Reading an antibody interface on the transferrin receptor

The target is the PA domain of human transferrin receptor protein 1: SKAATVTGKLVHANFGTKKDFEDLYTPVNGSIVIVRAGKITFAEKVANAESLNAIGVLIYMDQTKFPIVNAELSFFGHAHLGTGDPYTPGF

The starting design is an antibody Fv: VH: QVQLQESGPGLVKPSQTLSLTCSFSGFTLSDYFLEVGWIRQPSGKGLEWLAYIDKNDNKYYNPSLKSRLTISKDTSKNQVSLKITSVTAADTAVYFCARNNLGVIIYWGQGTLVTVSS VL: DIQMTQSTSSLSASVGDRVTITCRASQRGTNILAWYQQKPGKAVKLLIYYIDLLYSGVPSRFSGSGSGTDYTLTISSLQQEDFATYFCQQSEYDTDTFGQGTKLEIK

Predicted complex (target, then binder):
């Protein structure tokens, strides 16, 4: 894997429902998908993204000052942020 | 508190290289999705993104300008620099330093005017 | 790359009006879309991010919406301080594209 060669494109898929992904038209394979909490469970959001070959999912609460504070990042398979460092949101 | 401040030459002659420095405080370039970079605005015109750099020294450039741009960082000084080679009057603009996090630009510098004139 | 087009460069309105500013993407993108406000001599301010999320401290009269390739910023009741230039922007982790801007002027 490579952080330098695969920096992970970001795609926002609203709530991460199957319909939300269908409405994107942008391929999510190889991307980190950003989704808001709500409507379906975290596990459902992750499963939907994984089924489309996303490399990870970042789930955020949309009621914070900058919702990334409450974000949760999950990776699929052996994917990671290149250095292996856990994600810590910047503010 | 997060702050970004641009420093530039003010006036540059055509064909020369424009050099800009952004000094920032209140954060370090330490998160995976955090980028610092440059956006410019010619007088009376729109915003044009130029370049970003991240903590891993990955560099991203506007494709239409890539051959003339070089972005670099000095992590010990919390600085990000941009060079634009072979400038013309079309490069006259206000240049902003900006911080992007997860695709969102909350923090902008106040901008520095650079004029390309003989 | 995705191009962002704001077909209206200038818009005249009065205090109290409902104003809608539009932005169109040349193709479907990441939906990492934001709206910014710029006044002369002032720093650029974020208003809306991720299509419809209101940034903290931005008055609730501002709202965003969009689907497909069409995005809108709405000001429900225009105030004197809202006369400014408004830009849309769509971002990926490694690139940004801005619309040309829409200047909102007093009628």
């Amino acid at each position: 894997s490579k952080a330098a060669t695969v920096t992970g494109k970001l795609v926002h898929a609203n709530f991460g429902t199957k319909k939300d992904f269908e409405d994107l038209y942008t391929p999510v394979n190889g991307s980190i998908v950003i989704v808001r909490a709500g409507k379906i469970t975290f596990a459902e959001k992750v499963a939907n993204a994984e089924s489309l070959n996303a490399i990870g999912v970042l789930i955020y609460m949309d009621q914070t000052k900058f919702p990334i504070v409450n974000a949760e990042l999950s990776f699929f398979g052996h994917a990671h942020l290149g250095t292996g460092d856990p994600y810590t949101p910047g503010f | 508190q997060v702050q970004l401040q641009e420093s530039g030459p003010g006036l540059v002659k055509p064909s020369q290289t424009l050099s800009l420095t952004c000094s920032f405080s209140g954060f370090t370039l330490s998160d995976y999705f955090l980028e610092v970079g440059w956006i410019r605005q010619p007088s009376g015109k729109g915003l044009e993104w130029l370049a970003y750099i991240d903590k891993n020294d990955n560099k991203y450039y506007n494709p239409s300008l890539k051959s003339r741009l070089t972005i670099s960082k000095d992590t010990s000084k919390n600085q990000v620099s941009l060079k634009i080679t072979s400038v013309t009057a079309a490069d006259t603009a206000v240049y902003f330093c900006a911080r992007n996090n997860l695709g969102v630009i909350i923090y902008w510098g106040q901008g520095t005017l650079v004029t390309v004139s003989s | 790359d995705i191009q962002m087009t704001q077909s209206t460069s200038s818009l005249s309105a009065s205090v109290g009006d409902r104003v809608t500013i539009t932005c169109r993407a040349s193709q479907r993108g990441t939906n990492i879309l934001a709206w910014y406000q710029q006044k002369p001599g002032k720093a650029v301010k974020l208003l809306i991010y991720y299509i419809d999320l209101l940034y903290s401290g931005v008055p609730s009269r501002f709202s965003g919406s969009g689907s497909g390739t069409d995005y809108t910023l709405t000001i429900s009741s225009l105030q004197q301080e809202d006369f400014a230039t408004y830009f849309c922007q769509q971002s990926e982790y490694d690139t940004d594209t801005f619309g040309q801007g829409t200047k909102l002027e007093i009628k």

Numbering is sequential along each chain, and binder residues are marked VH or VL. At the starting site, VH F33 rests against target L10, I32, L73 and Y87, while CDR-H3 covers target L58, F66 and I68. CDR-L1 runs beside target L10 to H12 and D23 to T26, and CDR-L2 meets target H12, I34, R36 and Y60.

All structures and outcomes here come from models, and none has been checked by experiment. Each variant is built on the running best and compared with it.

What does VH Y32P + VH I106D + VL E92Q do to the starting design?

Prediction: It gives a better predicted binder, which becomes the running best. The rigid proline keeps the tyrosine's contact with target L81, and the aspartate lies against target F66 as isoleucine did. VL Q92 drops a negative charge and a faint contact with target K9. The Fv repositions, and VH L102 leaves target L58. These contacts offer no clear reason for the gain.

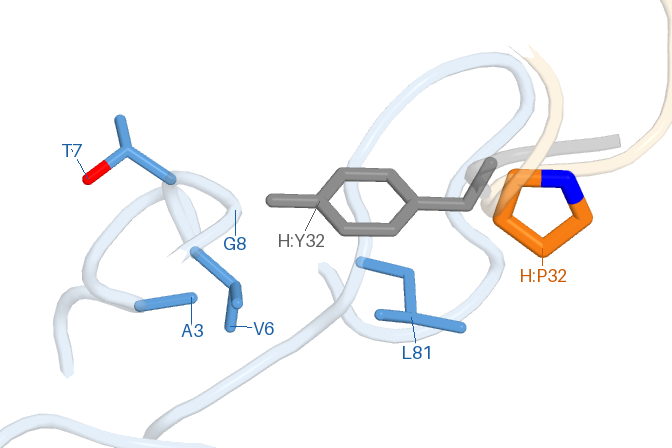
VH Y32P near target V6, T7 and L81, with the old side chain gray, the new one orange and target residues blue. The close-ups each come from a single predicted structure, whose polar contacts are dashed; only those that persist from model to model count as bonds in the text.

How does VH N101W + VH D106V + VL Y93Q compare?

Prediction: It underperforms in silico. Where VH N101 touched target F66, tryptophan reaches target I68 and P89 to F91, hydrogen bonding to the G90 backbone. VH positions 104 and 106 also lose target F66, while VL Q93 retains target K9. Uncovering that aromatic ring may cost more than the new contacts repay.

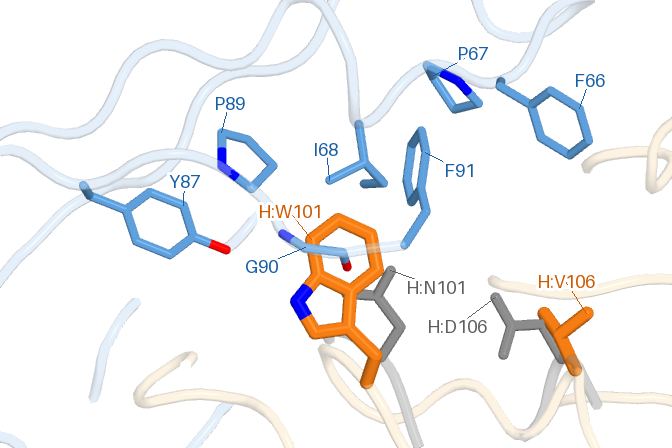
VH N101W + VH D106V with target F66, I68, P89, G90 and F91.

What follows from VL T30N + VL Y93H?

Prediction: Modelled binding is about the same, so the running best stays. VL N30 keeps threonine's contacts with target V11 and H12, adding hydrogen bonds to target L10 and T26. Histidine gives up the tyrosine's contact with target K9, and in the shifted complex VH F33 leaves target L10 and I32 for V6. Gains and losses may cancel.

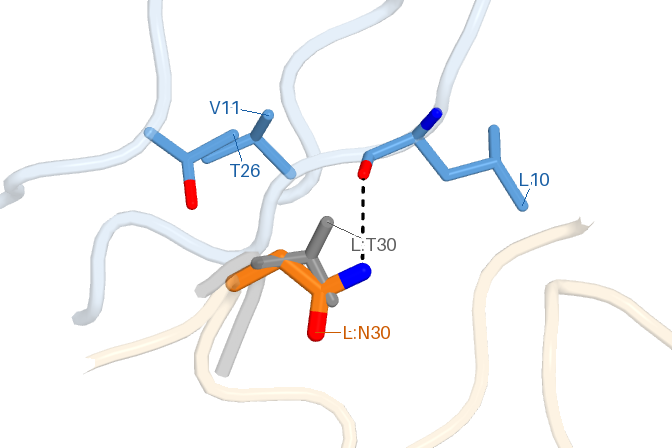
VL T30N beside target L10, V11 and T26.

And if the combination is VH N101Q + VL T30N + VL D94N?

Prediction: This is a poorer predicted binder. VL N30 again bonds to the target L10 backbone, VH Q101 adds target P67 to F66, and VL N94 exchanges contact with target G8 for a bond to the T7 backbone. However, VH F33 loses target L10 and VL Y50 loses target I34. New hydrogen bonds, which must compete with water, may not make up for lost nonpolar packing.

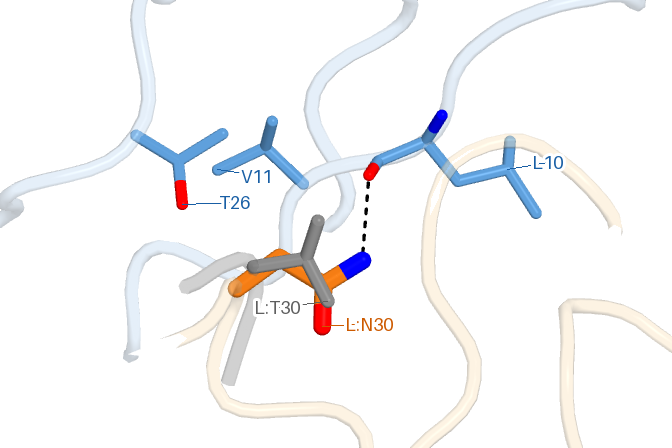
VL T30N in this variant, with target L10, V11 and T26.

Where does VH K55H + VL N31M + VL Y49Q stand?

Prediction: It underperforms the running best in silico. Histidine swaps a glancing contact with target T83 for A4, and methionine lies against target H12 and N14 where asparagine met L24. VL Q49 lacks the ring that covered target F66, which VH N101 also leaves as the Fv moves. That exposure is one plausible cost, and VH F33 leaving target L10 and I32 is another.

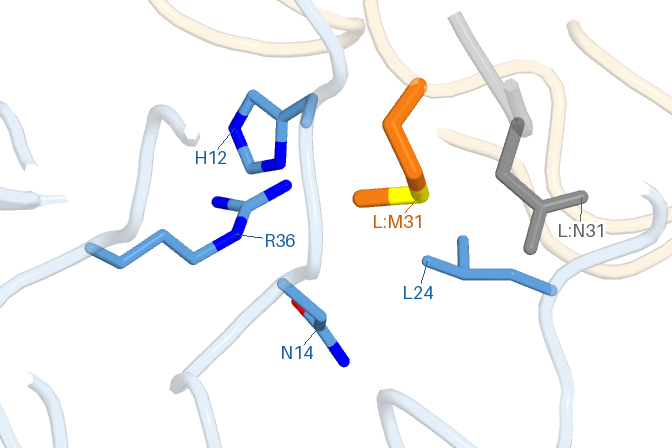
VL N31M among target H12, N14, L24 and R36.

What happens with VH V104W + VL Y93W + VL D94T?

Prediction: The result is a far poorer predicted binder. The original residues touched target F66, K9 and G8, respectively, but the variant cannot be placed reliably, so its contacts are unknown. Two bulky indole rings may be hard to accommodate.

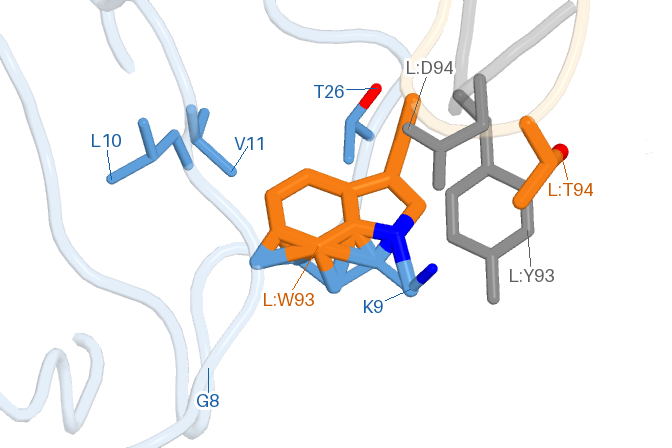
VL Y93W + VL D94T near target G8, K9 and T26, with the old binder laid onto the new pose.

How does VH P32V + VH F33L + VH N101F fare?

Prediction: It underperforms by a wide margin in silico, with no trustworthy binding geometry. VH P32 had touched target L81, and VH N101 target F66. VH F33 had spanned target L10, I32, L58, L73 and L81, a hydrophobic patch that the smaller leucine may fill less well, though any of the substitutions could contribute.

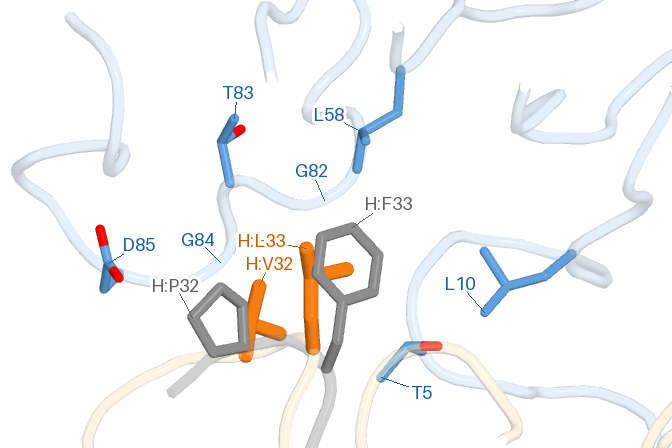
VH F33L + VH P32V with target T5, L10, L58 and G82 to D85.

What is the effect of VH N101L + VL T30N?

Prediction: It is roughly level in silico and is not carried forward. Leucine preserves the asparagine's contact with target F66 and adds P67 and P89, suitable partners for a nonpolar side chain. VL N30 bonds to target L10 and T26, but the Fv moves, parting VH F33 from target L58 and VL Y50 from target Y60. Richer local contacts need not improve the whole interface.

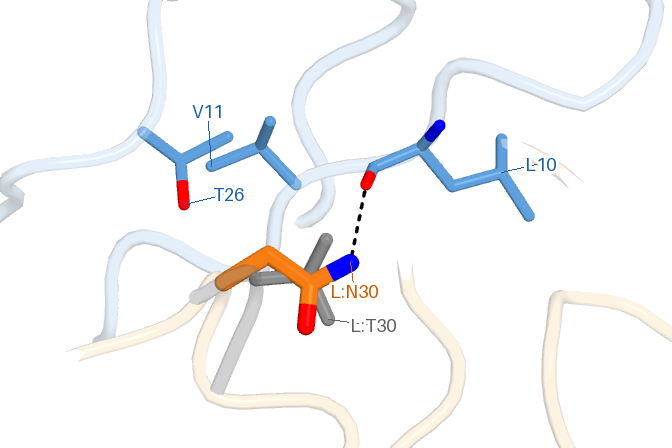
VL T30N shown against target L10, V11 and T26.

What about VL N31G + VL I32L + VL L53N?

Prediction: A poorer predicted binder results. Glycine loses the asparagine's contact with target L24, and VL L32 holds only target L10 where isoleucine also reached V11 and H12. VL N53 replaces leucine's packing against target R36 and Y60 with hydrogen bonds and adds Q63. Thinner nonpolar contact and a more flexible CDR-L1 may outweigh those bonds.

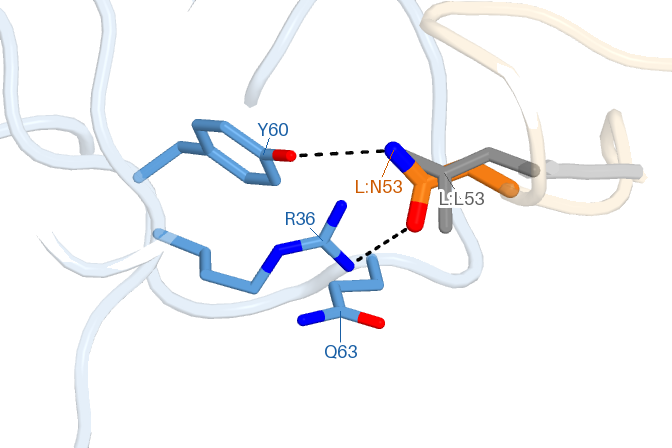
VL L53N with target R36, Y60 and Q63.

How does the design respond to VH K55I + VL I32V?

Prediction: Computed binding hardly changes, and the running best is retained. VH K55 only grazed target T83, and isoleucine finds no lasting partner. The shorter VL V32 keeps target H12 but loses L10 and V11. As the Fv resettles, new contacts with target D62, T64 and P86 may compensate.

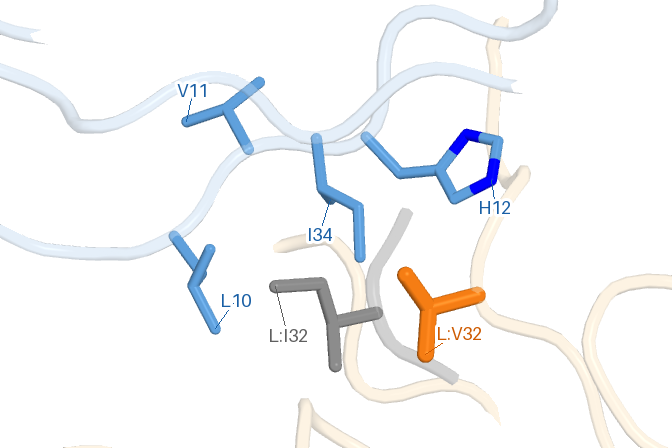
VL I32V next to target L10, V11, H12 and I34.

What comes of VH N56L + VL Y49M + VL L53D?

Prediction: This variant is a much poorer predicted binder, and its placement is uncertain. VH N56 had touched target T83, VL Y49 target F66, and VL L53 target R36 and Y60. Aspartate might seem a match for that arginine, but it puts a second acid beside VL D52 and removes nonpolar surface. Losing the ring at VL 49 could also matter.

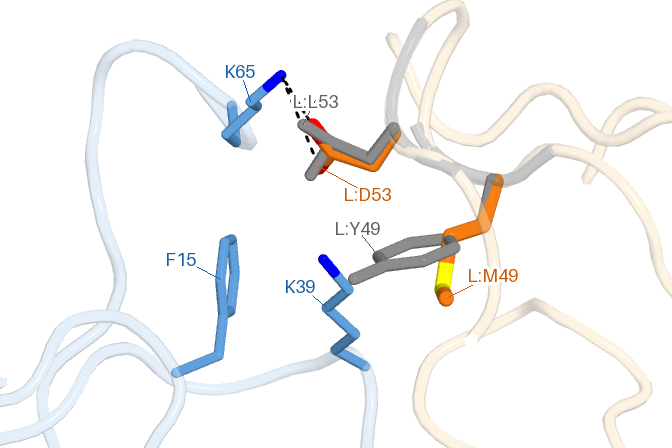
VL L53D + VL Y49M with target F15, K39 and K65, the old binder overlaid on the new pose.

Where does VH F33S + VH L102Y + VH G103M land?

Prediction: It underperforms severely in silico, leaving no dependable complex to inspect. A small, polar serine is unlikely to cover the hydrophobic patch beneath VH F33. Meanwhile, VH L102, which met target I34 and I68, and VH G103, which skimmed target L10, both grow and may crowd the interface.

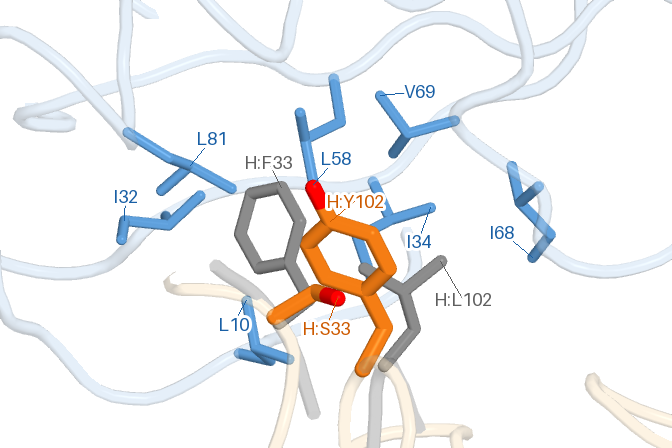
VH L102Y + VH F33S amid target L10, I32, I34, L58 and I68.

What does VH K55L + VL I32L + VL Y93D bring?

Prediction: It outperforms in silico and becomes the running best. VH L55 just brushes target T83, as lysine did, and VL L32 keeps target L10 and H12 while releasing V11. VL D93 gives up the tyrosine's contact with target K9, which neighbouring VL D94 picks up, and VL Y49 gains a bond to the target T64 backbone. A more acidic loop may suit target K9, although no salt bridge to it appears. VL I32L also occurred in a poorer variant, and no single substitution can take the credit.

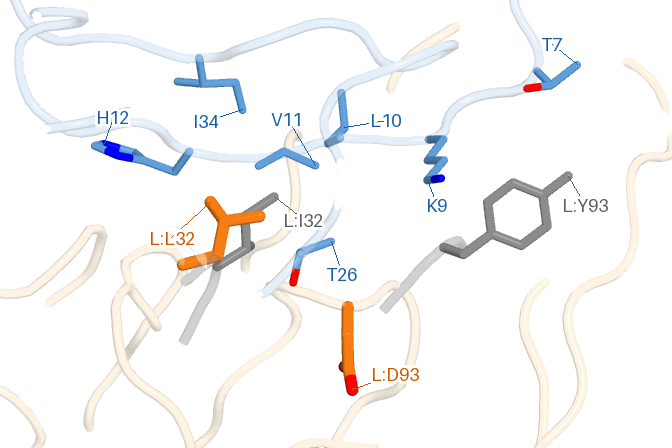
VL I32L + VL Y93D with target K9, L10, V11, H12 and T26.

How does VH Y60N + VH N101W + VL G29M turn out?

Prediction: It is a far poorer predicted binder, with no reliable docking. VH Y60 had bonded to the target T7 backbone, which the shorter asparagine may not reach. VL G29 had lain lightly beside target D23 and L24, where methionine may not fit. Tryptophan again replaces VH N101 next to target F66, and again its own effect cannot be separated.

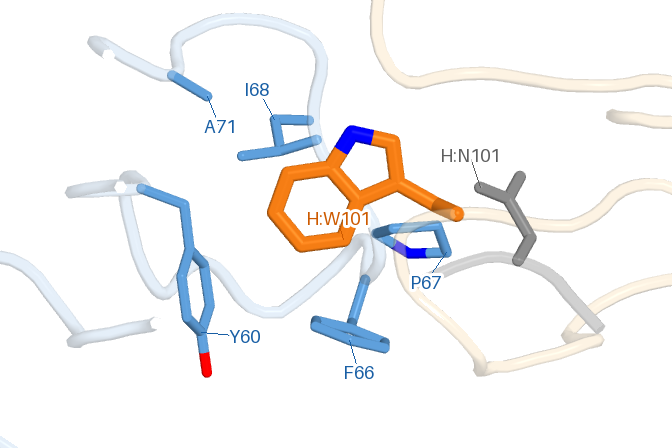
VH N101W near target Y60, F66, P67 and I68.

What is expected of VL Q27M + VL Y49F?

Prediction: This slightly better predicted binder takes over as the running best. Methionine lies against target Y25 as glutamine did, offering the ring a less polar partner. VL F49 loses tyrosine's hydrogen bonds to the target T64 and F66 backbone, yet still covers F66 and adds K65. Elsewhere, VH F33 releases target L81. The ring at VL 49 seems to matter more than its hydroxyl, though either substitution could supply the small gain.

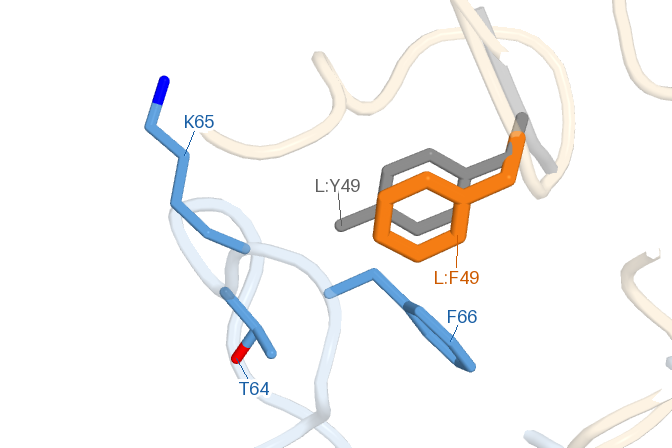
VL Y49F beside target T64, K65 and F66.

What results from VH L55R + VH N101A + VH G103F?

Prediction: In silico it underperforms heavily, and its new contacts cannot be trusted. VH L55 had no stable partner to lose, whereas alanine shortens a side chain that touched target F66. VH G103, close to target L10, has now been enlarged in two much poorer variants, suggesting that the loop needs glycine's small size or flexibility.

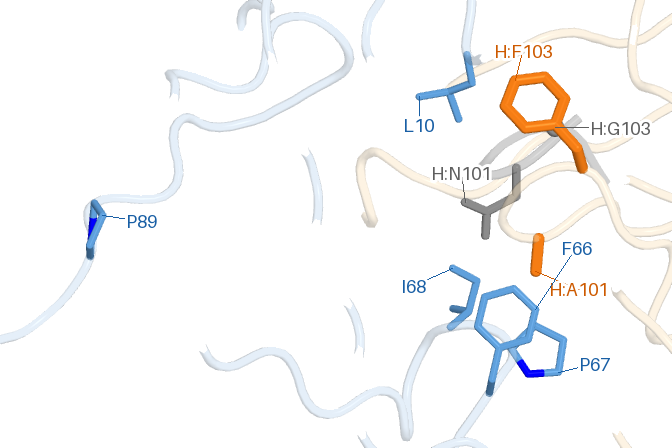
VH N101A + VH G103F with target L10, F66, I68 and P89.

How does VH L55Q + VL L32D + VL F49Q perform?

Prediction: It makes a much poorer predicted binder, for which no convincing complex emerges. VH L55 was not steadily engaged, but VL L32 met target L10 and H12, and VL F49 met target K65 and F66. Burying an aspartate against leucine is probably costly, as is trading an aromatic ring for an amide.

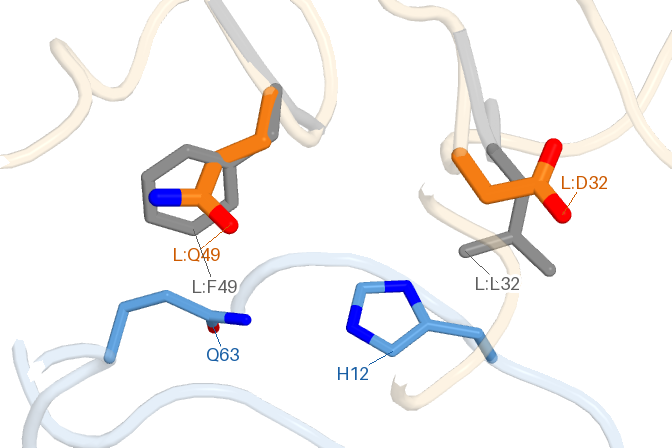
VL F49Q + VL L32D with target H12 and Q63, the old binder superposed on the new pose.

What does VH D31T + VH L55K + VL Q92Y do?

Prediction: It greatly underperforms in silico. The restored lysine forms a salt bridge with target D85, while VH T31 trades a faint contact with target P89 for one with T88. Tyrosine loses the bond from VL Q92 to the target H12 backbone, and the shifted Fv pulls VL I2 and VL M27 off target Y25. The salt bridge apparently cannot offset these VL losses.

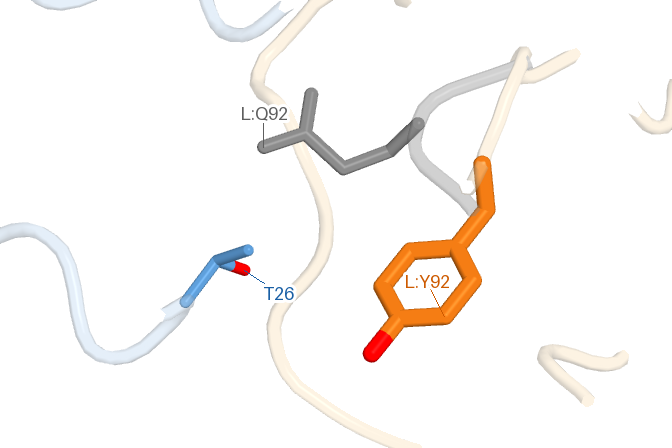
VL Q92Y near target T26, with the old binder placed onto the new pose.

The overall best carries VH Y32P + K55L + I106D and VL Q27M + I32L + Y49F + E92Q + Y93D. It is a far better predicted binder than the start, with a confidently modelled interface.

Its sequence is: VH: QVQLQESGPGLVKPSQTLSLTCSFSGFTLSDPFLEVGWIRQPSGKGLEWLAYIDLNDNKYYNPSLKSRLTISKDTSKNQVSLKITSVTAADTAVYFCARNNLGVIDYWGQGTLVTVSS VL: DIQMTQSTSSLSASVGDRVTITCRASMRGTNLLAWYQQKPGKAVKLLIFYIDLLYSGVPSRFSGSGSGTDYTLTISSLQQEDFATYFCQQSQDDTDTFGQGTKLEIK

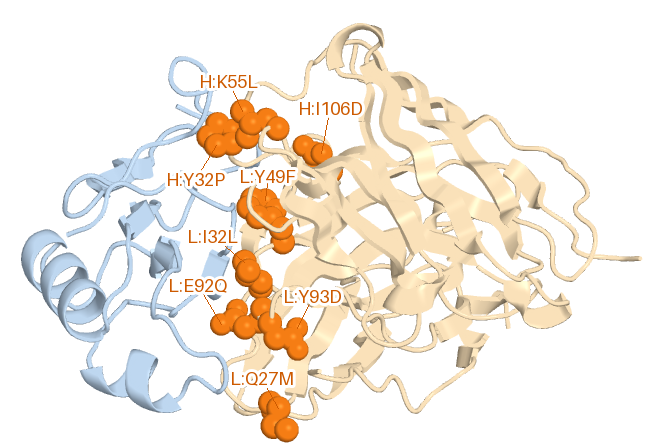
The whole final complex, with the target pale blue, the binder pale orange and side chains that differ from the start as orange spheres.

Since every variant combines substitutions, the preferences at single positions remain inferences. The predictions favor keeping two nonpolar areas covered. Target L10, I32 and L73 take a phenylalanine at VH 33. Target F66 is surrounded by VH N101, L102, V104 and D106, together with VL Y55 and an aromatic residue at VL 49.

They also favor an aliphatic side chain at VL 32 by target L10 and H12, tyrosine at VL 50 and leucine at VL 53 against target Y60, and an acid at VL 52 paired with target R36. At the edge, VL M27 and R28 cover target Y25, VL Q92 bonds to the target H12 backbone, and an acidic CDR-L3 sits by target K9.

The predictions argue against enlarging VH G103, placing bulky aromatics at VH 101 or 104, shrinking VH F33, removing the ring at VL 49, or making VL 32 or 53 polar. An extra hydrogen bond or salt bridge seldom appears to help when existing packing is lost along the way.